The chemical problem at this site is how to cover a largely nonpolar patch while accommodating the lysines and glutamines around it. The patch lies across the helices and a loop of an HTH luxR-type domain-containing protein from Cytophagales, and the binder is a nanobody. All structures and binding effects here are predictions, and none has been measured.

Target: MHTLNNLSPQEKKILQLISLGFKSKQIAEKLFISTHTVKNHKSNICIKLNFKTTAELNFYAFSNAALLQDLGGADTYLSG

Starting nanobody: QVQLQESGGGLVQAGGSLRLSCAASGNTFNIQAMGWYRQAPGKEREFVAGIVSSGNIFYADSVKGRFTISRDNAKNTVYLQMNSLKPEDTAVYYCAVGILPRGSSSLPRWYWGQGTQVTVSS

Computed backbone of the complex, before any changes:
């Protein structure tokens, strides 16, 4: 399993939302940020996790989603 | 709360087929994702297949072309058709569903079933 320690709290939250199948516009609406900012975060996540494509990011997020819900501590809402 | 019940596991010879089902009940209004994971003895739980509410489907490389995931939204049920089974597919198969609770701060919550055993003999 990749270590997720390098991800920022916002990057962790975005990864968790990707795991439910939300696209950049939906994530932007839920986080109250621009779609451009979400896409920049996705690019940074890809760099940090060594993914070449957003398809790899999406697959990683979904394949690990049920195991990732504890990111960010005890509240279980992945507020990380 | 969401309750998950897997069924359809069993013993099958290599080359055979099984169809797994997972019915979700309880507070199921906002299921965004459903999927299957498996865990063989001595190994970590691994992703098998998933489907999200937008209709996108994901498979692990090891099962592509052999397994098919599908969903019946009216029944809140996800299926896994497993063809061309191999001894390496032997595992406990777990259903999982992802839900986004209501609220501006809400984050994903995943629920797991109890698992169903699939054993593939050579």
């Amino acid at each position: 399993m990749h270590t997720l320690n390098n991800l920022s709290p916002q990057e962790k939250k975005i990864l968790q939302l990707i795991s439910l199948g939300f696209k950049s516009k939906q994530i932007a609406e839920k986080l109250f940020i621009s779609t451009h900012t979400v896409k920049n975060h996705k690019s940074n996540i890809c760099i940090k996790l060594n993914f070449k494509t957003t398809a790899e990011l999406n697959f990683y997020a979904f394949s690990n989603a049920a195991l990732l819900q504890d990111l960010g501590g005890a509240d279980t809402y992945l507020s990380g | 709360q969401v309750q998950l019940q897997e069924s359809g596991g069993g013993l099958v010879q290599a080359g055979g087929s099984l169809r797994l089902s997972c019915a979700a009940s309880g507070n199921t209004f906002n299921i965004q994702a459903m999927g299957w994971y498996r865990q063989a003895p001595g190994k970590e739980r691994e992703f098998v297949a998933g489907i999200v509410s937008s209709g996108n489907i994901f498979y692990a490389d090891s099962v592509k072309g052999r397994f098919t995931i599908s969903r019946d939204n009216a029944k809140n049920t996800v299926y896994l058709q497993m063809n061309s089974l191999k001894p390496e597919d032997t595992a406990v198969y777990y259903c999982a569903v992802g839900i986004l609770p209501r609220g501006s701060s809400s984050l994903p919550r995943w629920y797991w079933g109890q698992g169903t055993q699939v054993t593939v003999s050579s």

Numbering is sequential along each chain, not an antibody scheme. Substitutions are always in the binder. Each mutant is made from the reference, the best design so far, and compared with it.

What does Phe58 to Tyr do in CDR2?

Result: The ranking is about the same, so the reference stands. Both rings rest against target Phe62. Tyrosine also reaches target Phe59, without an evident benefit.

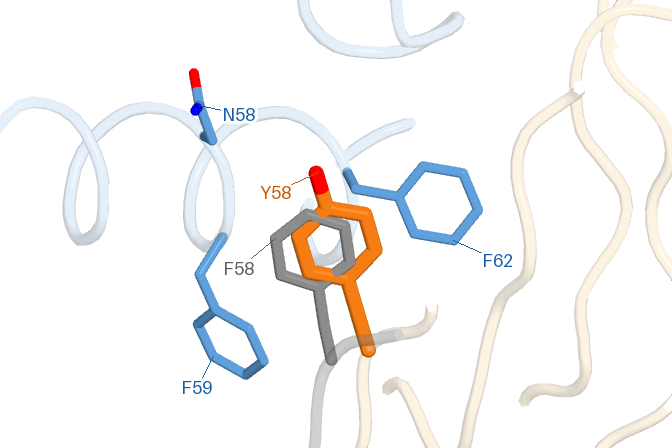
Phe58 to Tyr near target Asn58, Phe59 and Phe62, with the old side chain gray, the new one orange and target residues blue. These views use one predicted model apiece and draw its polar contacts as dashes; the discussion ignores those that don't recur across predictions.

How do Thr28 to Ile, Val52 to Ile and Leu100 to Arg, one in each CDR, fare together?

Result: The mutant ranks worse and is dropped, with no reliable binding geometry. Thr28 has no steady contact, while Val52 meets target Gly21 and Phe62. Leu100 lies against target Leu17, Leu20, Phe22 and Lys30, where arginine would bring charge to nonpolar groups and a lysine. That is a plausible cause, but it is not isolated.

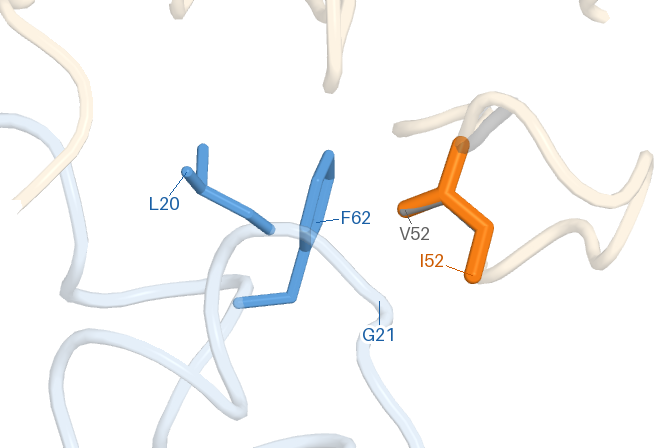
Val52 to Ile, overlaid on the reference pose, near target Leu20, Gly21 and Phe62.

What follows from Ala33 to Pro in CDR1, with Leu107 to Arg, Pro108 to Ala and Trp110 to Phe in CDR3?

Result: Predicted binding is far weaker, and the reference stays. Ala33, Pro108 and Trp110 all normally touch target Leu20, and Leu107 meets target Lys13. The mutant cannot be placed confidently, and any of the four changes could contribute.

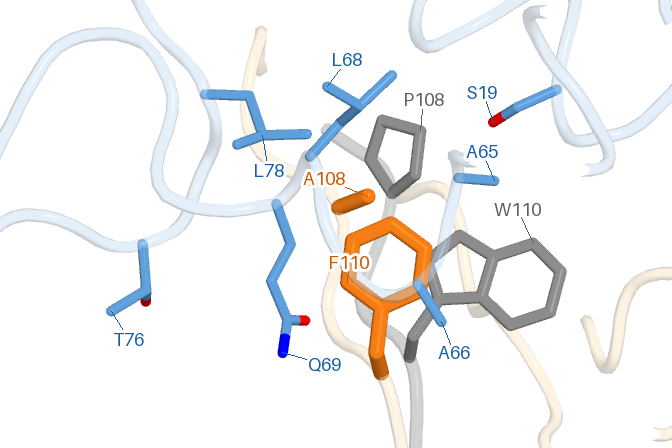
Trp110 to Phe and Pro108 to Ala, overlaid on the reference pose, near target Ser19, Ala65 and Gln69.

What about Trp110 to Phe alone?

Result: It is predicted to destabilize the complex greatly and is rejected. Trp110 spans target Leu20, Phe62 and Ala65, and its backbone hydrogen-bonds to target Gln69. Phenylalanine gives no dependable pose, probably because its smaller ring cannot fill that space. This loss could by itself explain the previous mutant.

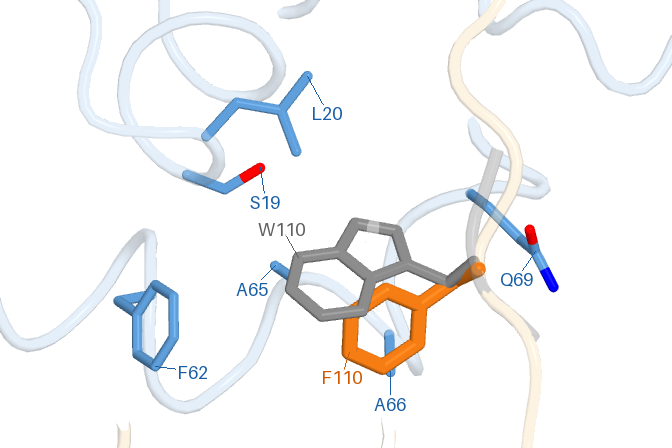
Trp110 to Phe, overlaid on the reference pose, among target Leu20, Phe62, Ala65 and Gln69.

How does the complex respond to Gly50 to Asp in CDR2?

Result: The mutant ranks far worse, has no clear pose and is discarded. Gly50 only grazes target Phe62. A carboxylate buried beside that ring would probably lose its water without finding a compensating partner.

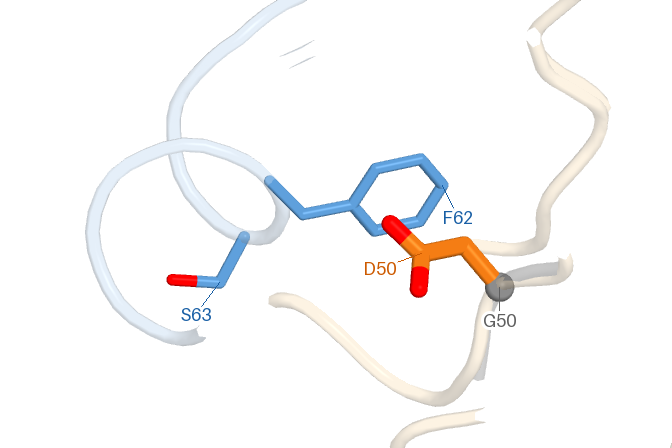
Gly50 to Asp, overlaid on the reference pose, near target Phe62 and Ser63.

What happens with Gly50 to Ala and Phe58 to Trp in CDR2, plus Gly98 to Tyr in CDR3?

Result: Predicted binding is much weaker, leaving the reference in place. Positions 50 and 58 face target Phe62, and Gly98 skims target Leu20. All three residues grow, so crowding is possible, but the uncertain pose leaves the cause open.

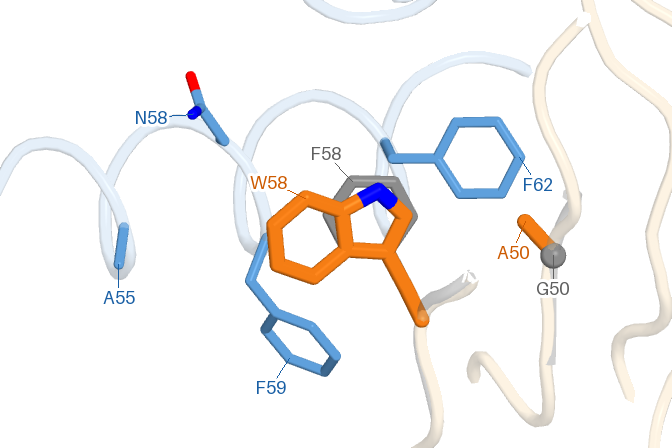
Phe58 to Trp and Gly50 to Ala, overlaid on the reference pose, near target Phe59 and Phe62.

What is the effect of Leu107 to Gly in CDR3?

Result: The ranking hardly moves, and leucine stays. Its contact with target Lys13 gives way to a faint touch on target Tyr77, suggesting that this side chain contributes little here.

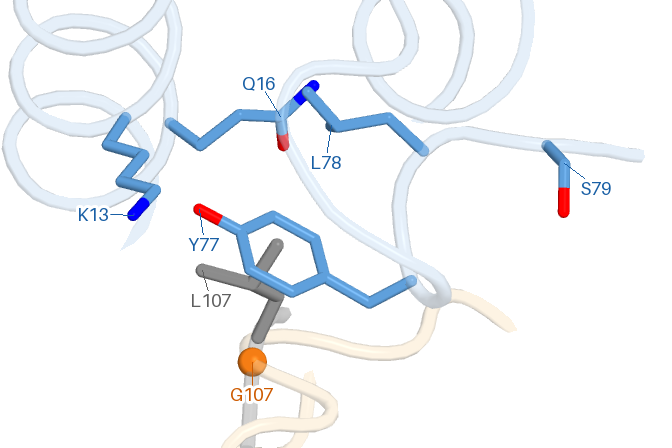
Leu107 to Gly near target Lys13, Gln16 and Tyr77.

How does Val52 to Phe fare with the CDR3 substitutions Leu107 to Thr and Arg109 to Asp?

Result: This mutant ranks worse and is set aside, its placement uncertain. Phenylalanine may be too bulky where valine meets target Gly21 and Phe62. However, the charge reversal near target Gln69 and the change beside target Lys13 could also matter.

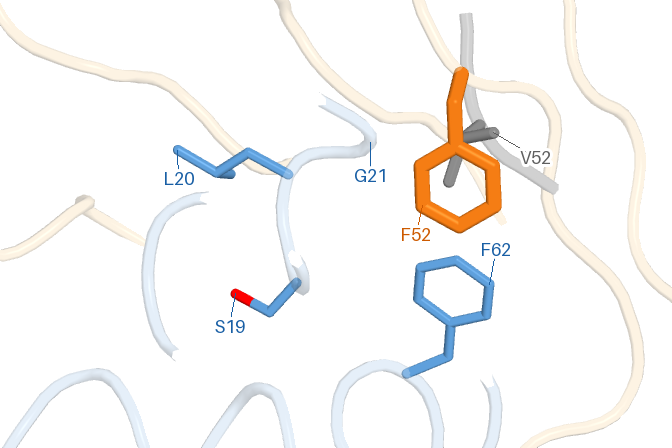
Val52 to Phe near target Leu20, Gly21 and Phe62.

What comes of Ser54 to Asp and Phe58 to Asp in CDR2, with Leu107 to Ile?

Result: The set is predicted to destabilize the complex severely and is not kept. No reliable pose emerges. Ser54 has no steady contact and position 107 tolerates glycine, so suspicion falls on exchanging the ring against target Phe62 for a charge, though this is not tested alone.

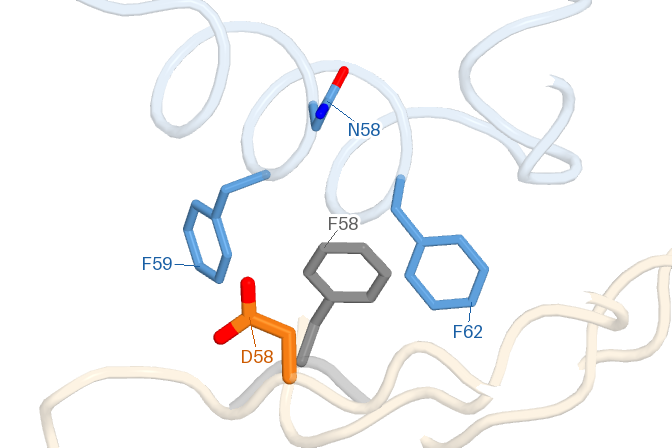
Phe58 to Asp, overlaid on the reference pose, near target Asn58, Phe59 and Phe62.

What do Ala33 to Ile, Phe58 to Tyr, Tyr59 to Ser and Arg109 to Lys do together?

Result: Predicted binding is stronger, and this becomes the reference. Ile33 keeps alanine's partners, target Leu20 and Phe62, and may fill the space between them better. Neighboring binder Gln32 gains a hydrogen bond to the target Leu20 backbone. Tyr58 stays on target Phe62, Ser59 gives up a marginal contact with target Phe59, and Lys109, like arginine, just brushes target Gln69. No single substitution can take the credit.

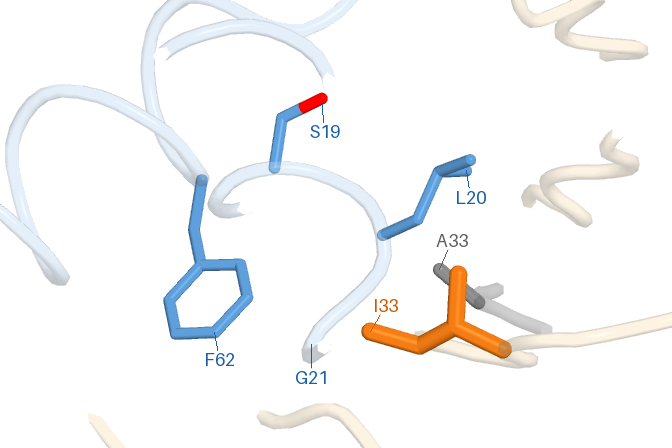
Ala33 to Ile near target Ser19, Leu20, Gly21 and Phe62.

How does CDR3 respond to Ser104 to Met, Ser105 to Met, Pro108 to Thr and Lys109 to His?

Result: The mutant ranks far worse, so the reference holds. Neither serine has a steady partner, and Lys109 is peripheral. Threonine brings a hydroxyl to where proline meets target Gln16 and Leu20. That, or altered loop shape, may matter, but there is no trustworthy pose to tell.

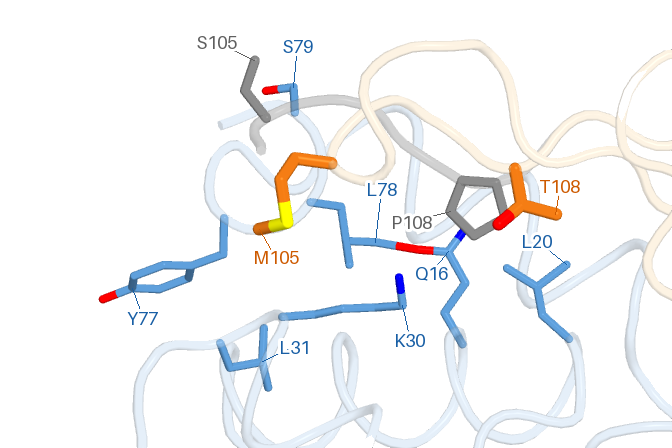
Pro108 to Thr and Ser105 to Met near target Gln16, Leu20 and Lys30.

What is the outcome of Ser53 to Arg in CDR2, with Leu100 to Ile and Pro108 to Val?

Result: The trio is predicted to stabilize the complex and enters the reference. Val108 keeps target Gln16 and Leu20 and adds Gln69. Ile100 retains target Leu20, Phe22 and Lys30 but loses Leu17, and position 53 still has no steady partner. Binder Leu107 now meets target Lys13 and Gln16, and binder Ala60 reaches target Phe59. Hydrogen bonds from binder Gln32 and Ser106 disappear, so improved packing may outweigh them.

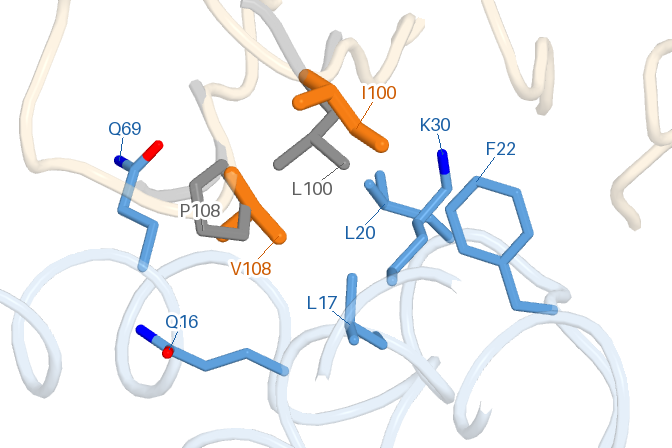
Leu100 to Ile and Pro108 to Val near target Gln16, Leu20, Phe22 and Gln69.

What does Ile99 to Leu do in CDR3?

Result: The mutant ranks better and becomes the reference. Either isomer makes only slight contact with target Leu20, while binder Ala60 loses target Phe59 and binder Ile100 loses target Leu20. The contacts do not explain the gain.

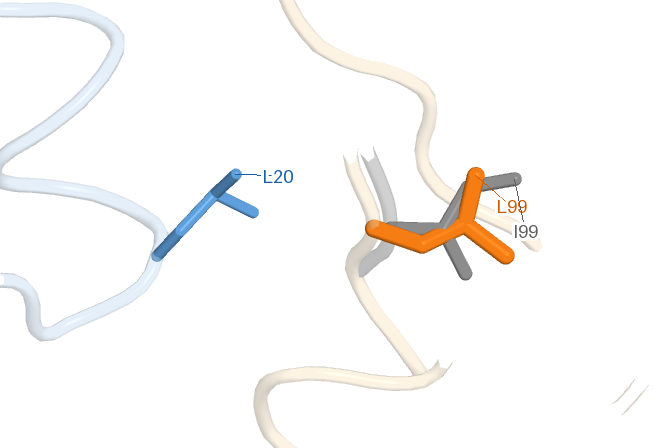
Ile99 to Leu beside target Leu20.

How do Ile33 to Pro, Ile100 to Arg and Trp110 to Phe fare together?

Result: Predicted binding is far weaker, with no settled pose, and none is kept. Ile33 touches target Leu20 and Phe62, Ile100 touches Phe22 and Lys30, and Trp110 now covers Ser19, Leu20, Ala65 and Gln69. The tryptophan substitution is damaging alone in the starting design and may suffice here.

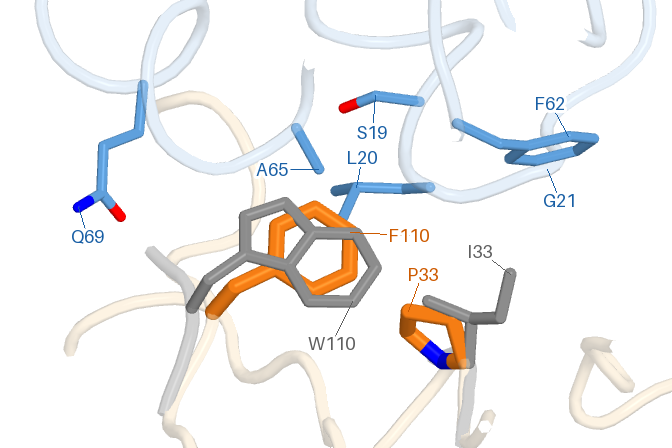
Trp110 to Phe and Ile33 to Pro, overlaid on the reference pose, near target Leu20, Phe62 and Ala65.

What happens with Gly50 to Leu?

Result: It ranks about level, so glycine stays. Leucine gains target Phe62, but binder Ile33 loses that ring and binder Val52 loses target Gly21, an apparently even trade. Since leucine is tolerated, aspartate's earlier penalty probably reflects charge more than size.

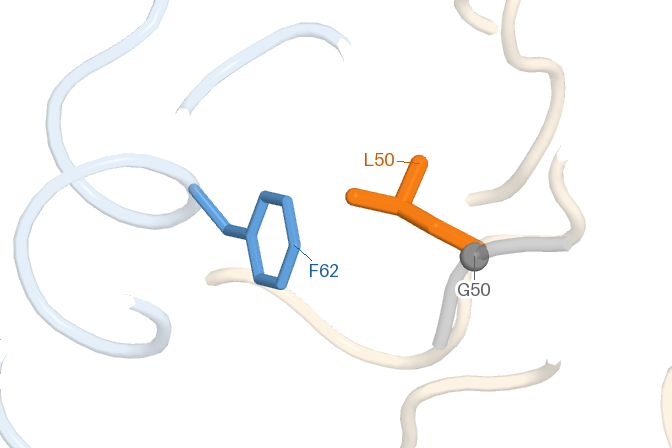
Gly50 to Leu beside target Phe62.

What follows from Val52 to Leu, Tyr58 to Asn, Leu99 to Arg and Leu107 to Asn?

Result: The mutant ranks far worse and is not adopted. Its pose is unresolved. Polar groups replace the ring on target Phe62, the leucine near target Leu20, and the leucine along target Lys13, Gln16 and Leu17, while position 52 grows beside target Gly21. Lost nonpolar packing is a likely cause, though the effects cannot be separated.

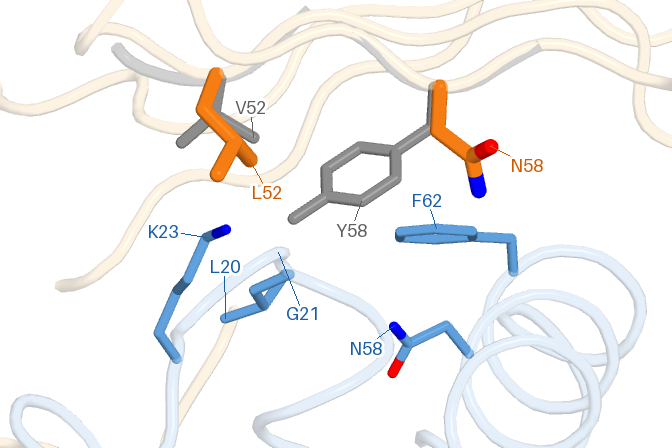
Tyr58 to Asn and Val52 to Leu, overlaid on the reference pose, near target Gly21, Asn58 and Phe62.

The best design carries Ile33, Arg53, Tyr58, Ser59, Leu99, Ile100, Val108 and Lys109. It ranks far better than the start, with a confidently predicted interface.

Final nanobody: QVQLQESGGGLVQAGGSLRLSCAASGNTFNIQIMGWYRQAPGKEREFVAGIVRSGNIYSADSVKGRFTISRDNAKNTVYLQMNSLKPEDTAVYYCAVGLIPRGSSSLVKWYWGQGTQVTVSS

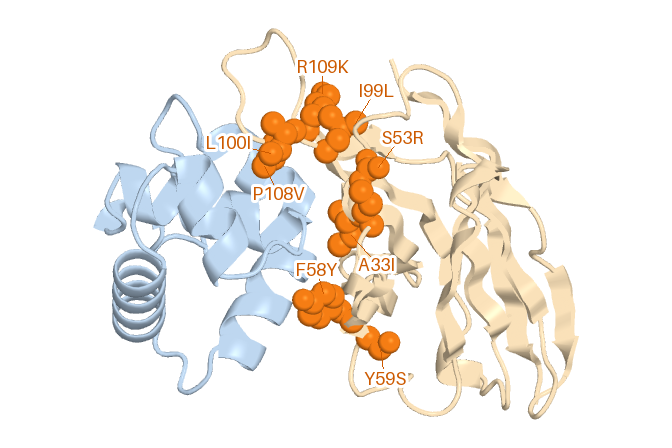
The final complex, with the target pale blue, the binder pale orange and side chains that differ from the start as orange spheres.

The predictions favor nonpolar cover over target Leu20 and Phe62. On the binder, tryptophan at 110 has the clearest support, alongside phenylalanine or tyrosine at 58 and compact aliphatic residues at 33, 52, 100 and 108, though evidence for these four comes from combined substitutions. Leucine is preferred to isoleucine at 99. Binder Gln32 covers target Leu20 and Phe22, while the unvaried framework residues Tyr37, Phe47 and Trp112 meet target Phe59, Phe62 and Ala66, with Tyr37 hydrogen-bonding to the Phe62 backbone. The predictions argue against shrinking Trp110 or placing aspartate at 50 and, less directly, against charged or small polar side chains at 58 and arginine at 100.